Substitution analysis of an antibody Fv modelled against a phosphotyrosine protein phosphatase I domain-containing protein

Target sequence: MKVLFICNQNQNRSKTAEELFKDRFETKSAGLYNERPVTEKELFWADAIIVMEDEQRSEIAKRFPKKYMQKRILSLGIPDIYHYNQAELIELLNSKINKLL

Starting Fv, with the heavy chain (HC) and light chain (LC) each numbered sequentially: VH: EVQLQQSGAELVRPGALVKLSCKASGFTFTNYEIHWVKQRPEQGLELIGWILPSFGRIIYDPKFQDKASITADTSSNTAYLQLSSLTSEDTAVYYCAREDSGFSLYWGQGTTLTVSS VL: DIKMTQSPSSMSASLGESVTITCKASRDIINVLSWYQQKPWKSPKTLIYYASRLADGVPSRFSGSGSGQDYSLTISSLESDDTATYYCLQGFDRLETFGSGTKLELK

A model of the two together, with the target as the first chain:
């Protein structure tokens, strides 16, 4: 399964998730508000799109309304307060992904 | 506007089967968890289980495993709760609620089920 | 299975007072906890999510705090409209669990 992880800056949450789950899924990550925002090609590539906060899911709906309607998009509810590979972030990611997938 | 419209009140006899409905609108139904919650008169809230249609994910509280069946019809954006072998213990208000990882929970209006001889 | 221990089960307080309701989880739930208010004959209403974030339209006299296993809801400057039952919910694992509820009555 191809999984695209998205957060705002693609530095901590989505990058941690991409690396953490690379042995379970084919993973990529992207940002919404960084220098190179997520593209429609990346959304097309994904079987599942996993955002960190519900606002990010809403933003994808605004930028890519057709892909939003066609794709499985889930929000994990993980706020932007964690560093790359922080232990609490890893535990949250594992719990949320095991719950949903 | 997010809406969860639940089916009307039910008065049923012991041993019967009932199917309660929860029709969703204003959001992409298949991408959200739909929870079913039981509340007996003057009692607390109990999770029955939840469904995430896009991944075919269904989870039950073990005490409801043999009582409840949760399904969804993605063509009508409707979740269902089926309750079997009804007893007086099943007399309660049943809520459906949308949850996405604890951000916010939007509740339906509830369906009152009365099991009476 | 994560057990939520909510206390007190009921309380009475006067207008303008401050009250605190607590929930203790049987394990660290990393702030994946929400608080709900339920008035008689009404559906529950979200007050707080992610332990401390105020839901839209909820007065700022409601606040949430805590981390790890220990969480609190504080209602300051109590008003008569605050008469309700309050519940916590952990959303950390697959089987989400409610606290047993706290019935708050104004004197």
């Amino acid at each position: 399964m191809k999984v695209l992880f998205i957060c705002n800056q693609n530095q901590n949450r989505s990058k941690t998730a991409e690396e953490l789950f690379k042995d379970r899924f084919e993973t990529k990550s992207a940002g919404l508000y960084n220098e190179r925002p997520v593209t429609e090609k990346e959304l097309f590539w994904a079987d599942a799109i996993i955002v960190m906060e519900d606002e990010q899911r809403s933003e994808i709906a605004k930028r890519f309304p057709k892909k939003y309607m066609q794709k499985r998009i889930l929000s994990l509810g993980i706020p932007d307060i964690y560093h790359y590979n922080q232990a609490e972030l890893i535990e949250l990611l594992n719990s949320k992904i095991n719950k949903l997938l | 506007e997010v809406q969860l419209q639940q089916s009307g009140a039910e008065l049923v006899r012991p041993g019967a089967l009932v199917k309660l409905s929860c029709k969703a609108s204003g959001f992409t139904f298949t991408n959200y968890e739909i929870h079913w919650v039981k509340q007996r008169p003057e009692q607390g809230l109990e999770l029955i289980g939840w469904i995430l249609p896009s991944f075919g994910r269904i989870i039950y509280d073990p005490k409801f495993q043999d009582k409840a069946s949760i399904t969804a019809d993605t063509s009508s954006n409707t979740a269902y709760l089926q309750l079997s072998s009804l007893t007086s213990e099943d007399t309660a208000v049943y809520y459906c609620a949308r949850e996405d990882s604890g951000f916010s929970l939007y509740w339906g209006q509830g369906t009152t089920l009365t099991v009476s001889s | 299975d994560i057990k939520m221990t909510q206390s007190p089960s009921s309380m009475s307080a006067s207008l303008g007072e401050s009250v605190t309701i607590t929930c203790k989880a049987s394990r660290d739930i990393i702030n994946v906890l929400s608080w709900y208010q339920q008035k008689p004959w009404k559906s529950p209403k979200t007050l707080i999510y992610y332990a401390s974030r105020l839901a839209d339209g909820v007065p700022s006299r409601f606040s949430g705090s805590g981390s790890g296993q220990d969480y609190s809801l504080t209602i300051s400057s109590l008003e008569s409209d605050d008469t309700a039952t309050y519940y916590c919910l952990q959303g950390f694992d697959r089987l989400e669990t409610f606290g047993s509820g706290t019935k708050l009555e104004l004197k």

All structures and changes in binding described here are computed predictions rather than measurements.

Mutant 1. Under HC Y32E and LC I30M, the interface with the target is predicted to become much weaker. In the starting design, which serves as the first template, HC Y32 of CDR-H1 lies against target R57 and hydrogen bonds to it, while LC I30 of CDR-L1 rests on the helical target residues E88, E91 and L92. Glutamate could pair with arginine but lacks the ring surface, and methionine is more flexible than isoleucine. The mutant cannot be placed reliably on the target, so neither explanation can be checked.

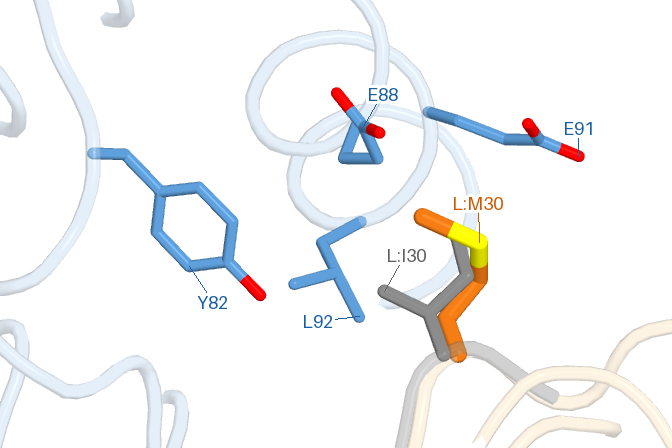
LC I30M, superposed on the template pose, near target Y82, E88, E91 and L92, with the old side chain in gray, the new one in orange and target residues in blue. The close-ups each come from a single predicted structure, whose polar contacts are dashed; the discussion ignores those that don't recur across predictions.

Mutant 2. With HC R57Y and LC R94E, interaction with the target is expected to be strongly disfavoured. HC R57 of CDR-H2 hydrogen bonds to the backbone of target N98 and K99; LC R94 of CDR-L3 bonds to the N98 backbone and lies along K99. Both arginines thus reach the end of the target's last helix, where exposed carbonyls generally suit a cationic donor. No dependable pose emerges, and the loss of these positive charges is a plausible cause.

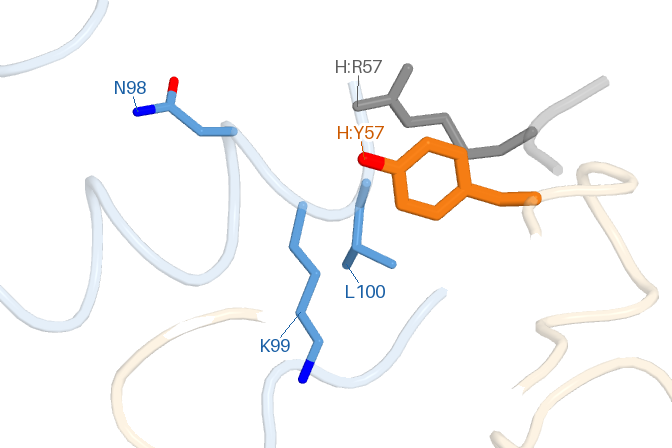
HC R57Y beside target N98, K99 and L100.

Mutant 3. With HC R57Y and LC R94F installed, the Fv is predicted to be a far inferior binder. The pose is again uncertain. Phenylalanine introduces no negative charge, so the glutamate of mutant 2 is not required for such a loss. The shared tyrosine, the removal of LC R94, or both may be responsible.

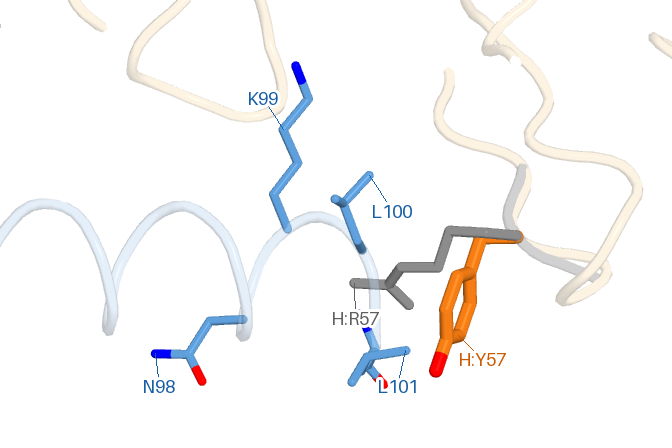
HC R57Y, superposed on the template pose, near target N98, K99, L100 and L101.

Mutant 4. Under HC L52I and LC Y50A, the modelled interface becomes neither stronger nor weaker, and the template stays. HC L52 of CDR-H2 sits against target L74 and L100, which isoleucine only grazes. LC Y50 of CDR-L2 covers target P79 and hydrogen bonds to Y82, whereas alanine keeps no lasting contact. HC N31 also loses its bond to the target I73 backbone, and HC S54 its packing against R72. The contacts do not explain why so much is tolerated, but the LC Y50 ring appears dispensable here.

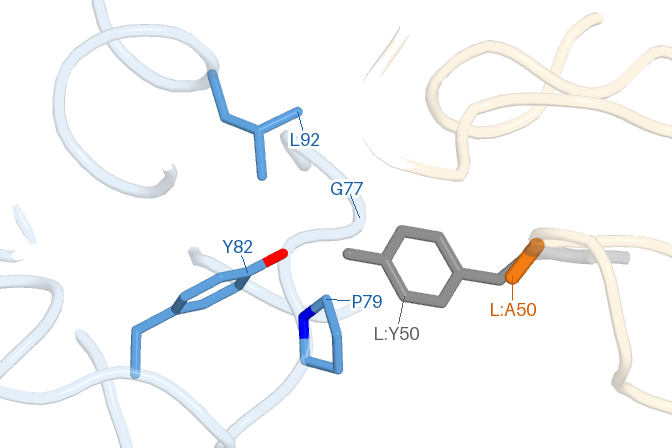
LC Y50A with target G77, P79, Y82 and L92.

Mutant 5. In the LC R27N and LC F92I variant, predicted interaction with the target is heavily disfavoured. In the template, LC R27 forms a salt bridge with target E91, and LC F92 lies over L92 and S95 of the same helix, bonding to S95 through its backbone. Asparagine is short and neutral, and isoleucine offers a smaller, branched surface. Either could loosen the hold on this helix, but no trustworthy pose is available to show which.

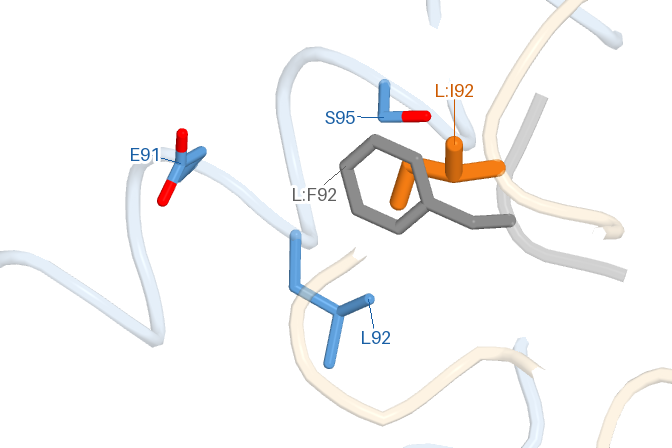
LC F92I beside target E91, L92 and S95.

Mutant 6. Carrying LC R27K and LC V32K, the Fv is expected to prove an inferior binder. Lysine at LC 27 retains the charge but not the salt bridge to target E91. LC V32 only brushes target L92 and K96; its replacement packs against L92 and hydrogen bonds to the L76 and G77 backbone, but brings a positive charge close to K96. HC F103 also loses contact with target G77. Repulsion and the missing salt bridge may together outweigh the new bonds.

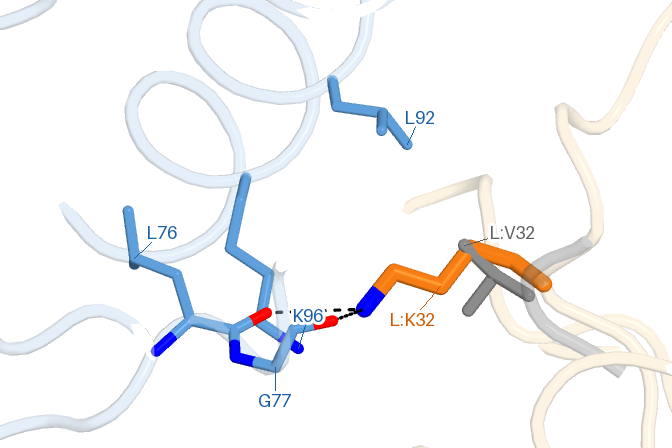
LC V32K among target L76, G77, L92 and K96.

Mutant 7. Under HC Y32Q and HC R57W, the computed interface becomes much weaker. Glutamine lacks the ring that meets target R57, and tryptophan puts a bulky, neutral group where arginine reaches the target N98 and K99 backbone. The binding mode is unresolved. Both positions also figure in earlier losses, always alongside another substitution, so their contributions remain entangled.

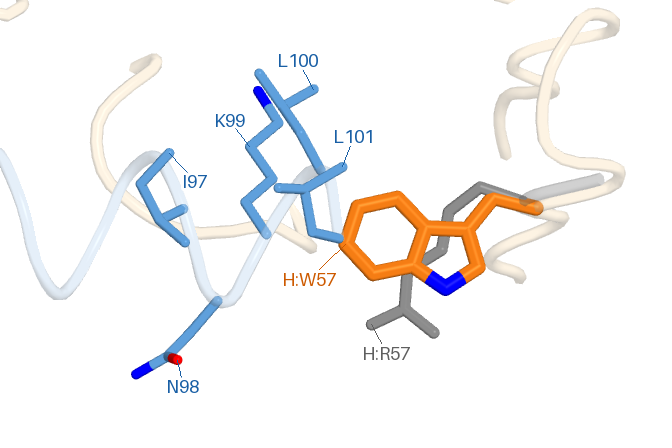
HC R57W, superposed on the template pose, near target I97, N98, K99, L100 and L101.

Mutant 8. With HC R57K and HC F103N, interaction with the target is predicted to be strongly favoured, and this mutant becomes the template. Lysine gives up the arginine's backbone hydrogen bonds and only skims target N98 to L101. In CDR-H3, asparagine gives up the packing of HC F103 against target G77 and forms no stable replacement. These contacts do not account for the gain. Lysine does preserve the charge that the aromatic substitutions removed, and asparagine may relieve crowding, but neither is tested alone.

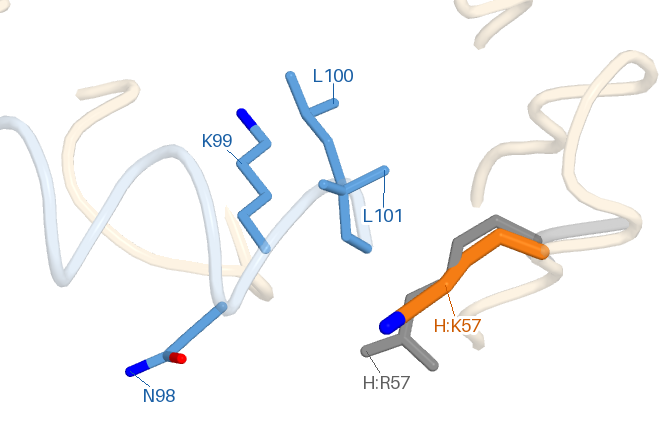
HC R57K beside target N98, K99, L100 and L101.

Mutant 9. With HC L52I and LC R53G installed, the Fv is predicted to bind far less well than the new template. Isoleucine keeps contact with target L100 but loses L74, and glycine removes the CDR-L2 salt bridge to target E53. LC F92 loses contact with target E91, although HC K57 gains a bond to the N98 backbone. Because HC L52I is tolerated in mutant 4, suspicion falls on the glycine, which may also loosen its loop, but the two backgrounds differ.

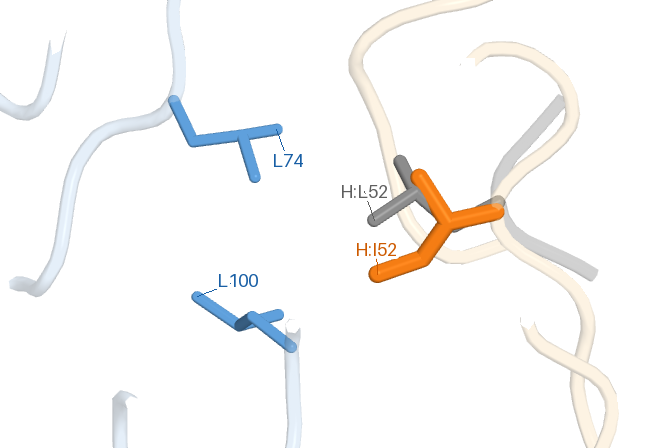
HC L52I beside target L74 and L100.

Mutant 10. Under HC S101G and LC R53K, predicted interface strength is essentially unchanged, and the template is retained. HC S101 of CDR-H3 hydrogen bonds to target D54 and S75; glycine instead pairs with G77, backbone to backbone. Lysine does not maintain the salt bridge to target E53. Elsewhere, HC F55 reaches target M1 and the HC D100 backbone bonds to target R57, while the links from HC S54 to R72 and from HC E99 to K99 disappear. Gains and losses may cancel, which suggests that the E53 salt bridge alone does not explain mutant 9.

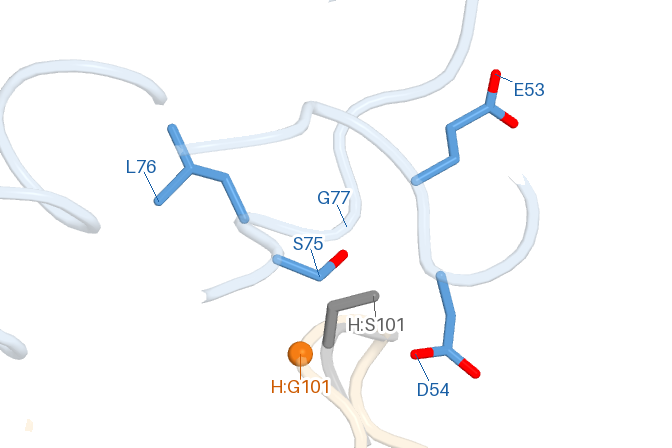
HC S101G with target E53, D54, S75, L76 and G77.

Mutant 11. In the HC D100Q and LC D93S variant, modelled interaction with the target is favoured, and both substitutions pass into the template. HC D100 lies close to the like-charged target D54; glutamine removes that charge and hydrogen bonds to target R57. LC D93 makes only glancing contact with target S95 and K99, whereas serine bonds to K99 through its own backbone. Relief of repulsion and these new bonds plausibly outweigh the bonds lost from HC N31 to target R57 and from HC S101 to D54.

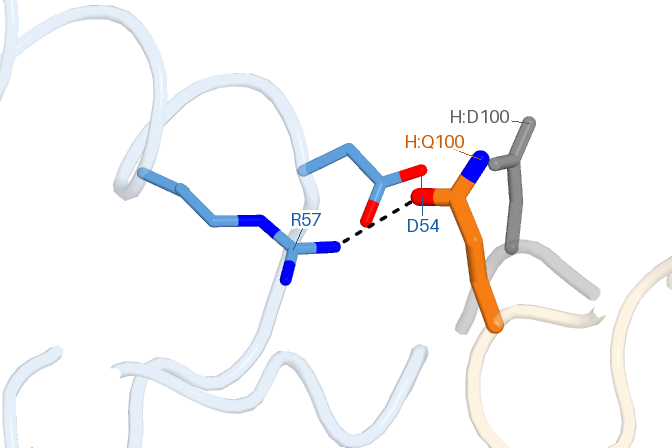
HC D100Q beside target D54 and R57.

Mutant 12. Bearing HC Y32A and HC Q100K, the Fv is expected to be a much poorer binder. Both substitutions withdraw a partner from target R57: alanine loses the tyrosine's packing and hydrogen bond, and lysine loses the glutamine's bond while scarcely reaching target D54. HC R98 now lies near the like-charged target R57, and HC L52 loses contact with L100. The likely cost is a target arginine left unsupported in more positive surroundings.

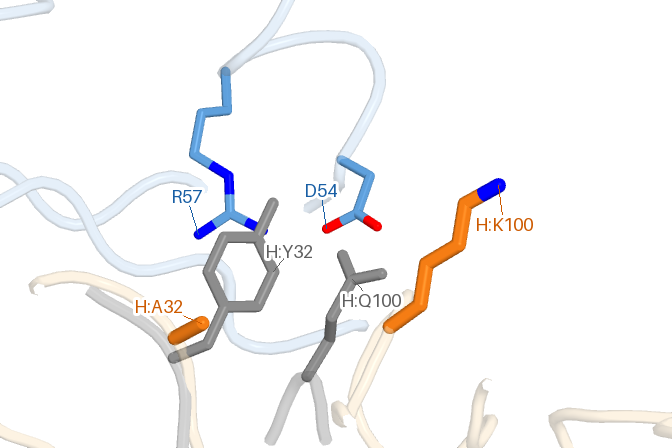
HC Q100K and HC Y32A with target D54 and R57.

Mutant 13. Under LC R27F and LC R94G, the interface is predicted to become much weaker. Phenylalanine cannot replace the salt bridge to target E91, and glycine has no side chain to lay along target K99. HC N31 regains its backbone bond to target R57, while HC S54 loses its bond to R72. Together with mutants 2, 3, 5 and 6, this suggests that at least one of these arginines is important.

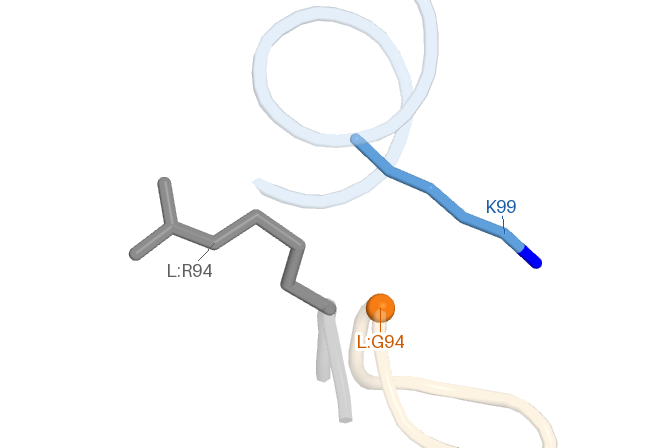
LC R94G beside target K99.

Mutant 14. With HC N103L and LC S93T, computed interaction with the target is strongly disfavoured. HC N103 lies in marginal contact with target L76, G77 and K96, and the LC S93 backbone bonds to target K99. No reliable pose is obtained. Leucine restores a hydrophobic group where phenylalanine stood before mutant 8, which would fit a preference for a polar residue, but the branched threonine could equally disturb CDR-L3.

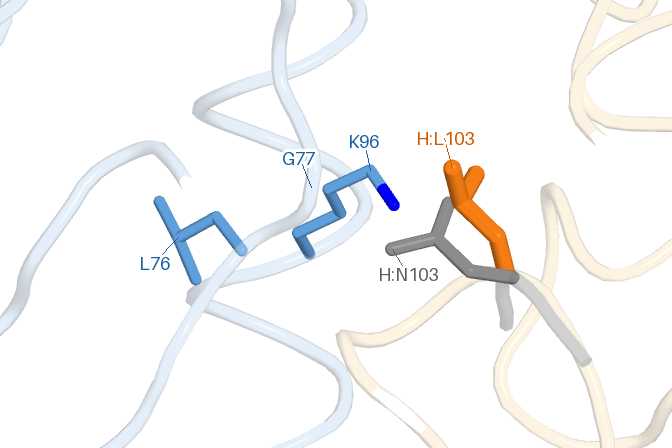
HC N103L, superposed on the template pose, near target L76, G77 and K96.

Mutant 15. With HC Y32D and LC Y50F installed, the Fv is predicted to prove an inferior binder. Aspartate forms a salt bridge with target R57 but forfeits the ring's packing. Phenylalanine keeps target P79 and adds L92, losing the hydrogen bond to Y82. HC N31 gains a backbone bond to target R57 and LC R53 reaches P79, while HC S54 loses its bond to R72. Since even alanine is tolerated at LC 50 in mutant 4, the likelier reading is that a salt bridge does not compensate for HC Y32.

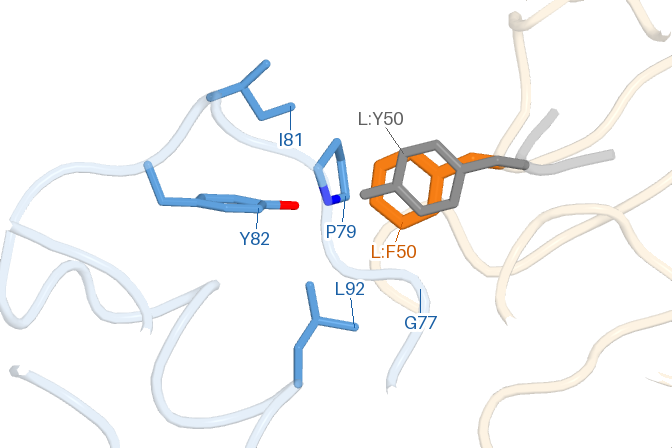
LC Y50F with target G77, P79, I81, Y82 and L92.

The best design overall is mutant 11, which carries HC R57K, D100Q and F103N with LC D93S, and is predicted to bind far better than the starting Fv in a confidently modelled pose.

Final sequence: VH: EVQLQQSGAELVRPGALVKLSCKASGFTFTNYEIHWVKQRPEQGLELIGWILPSFGKIIYDPKFQDKASITADTSSNTAYLQLSSLTSEDTAVYYCAREQSGNSLYWGQGTTLTVSS VL: DIKMTQSPSSMSASLGESVTITCKASRDIINVLSWYQQKPWKSPKTLIYYASRLADGVPSRFSGSGSGQDYSLTISSLESDDTATYYCLQGFSRLETFGSGTKLELK

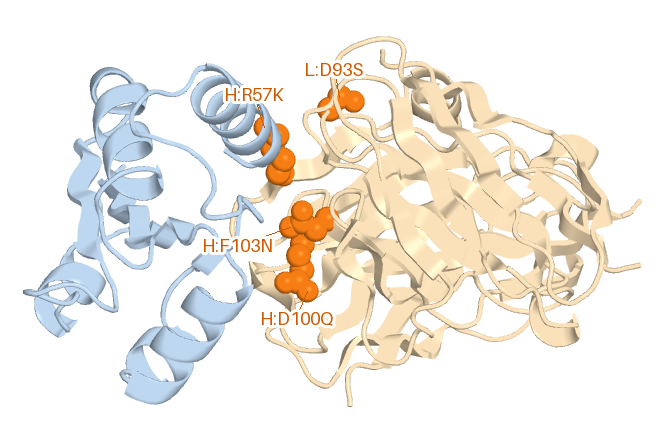
The final complex, with the target in pale blue, the Fv in pale orange and side chains that differ from the start as orange spheres.

For this target, the predictions favour meeting target R57 with tyrosine at HC 32 and a neutral hydrogen-bonding residue at HC 100, where an acid would face target D54. Around target K99, the final model uses HC W50 and LC R94 for packing, LC E96 for a salt bridge and the backbone of LC G91 and S93 for hydrogen bonds, with HC K57 bonding to the adjacent N98 backbone. Hydrophobic HC L52 and F55 cover the patch around target L74, L100 and L101, while HC N31 and S54 engage R72 and I73. Along the target helix from E88 to S95, the favoured set is arginine at LC 27, isoleucine at LC 30 and phenylalanine at LC 92. Asparagine is the favoured residue at HC 103, and LC 50 and HC 101 appear more permissive.

The predictions argue against replacing HC Y32, LC R27 or LC R94, and against aromatic residues at HC 57, leucine at HC 103, glycine at LC 53 or a new positive charge beside target K96. Every mutant carries two substitutions, so these preferences are inferred from pairs, and several retained contacts are never tested directly.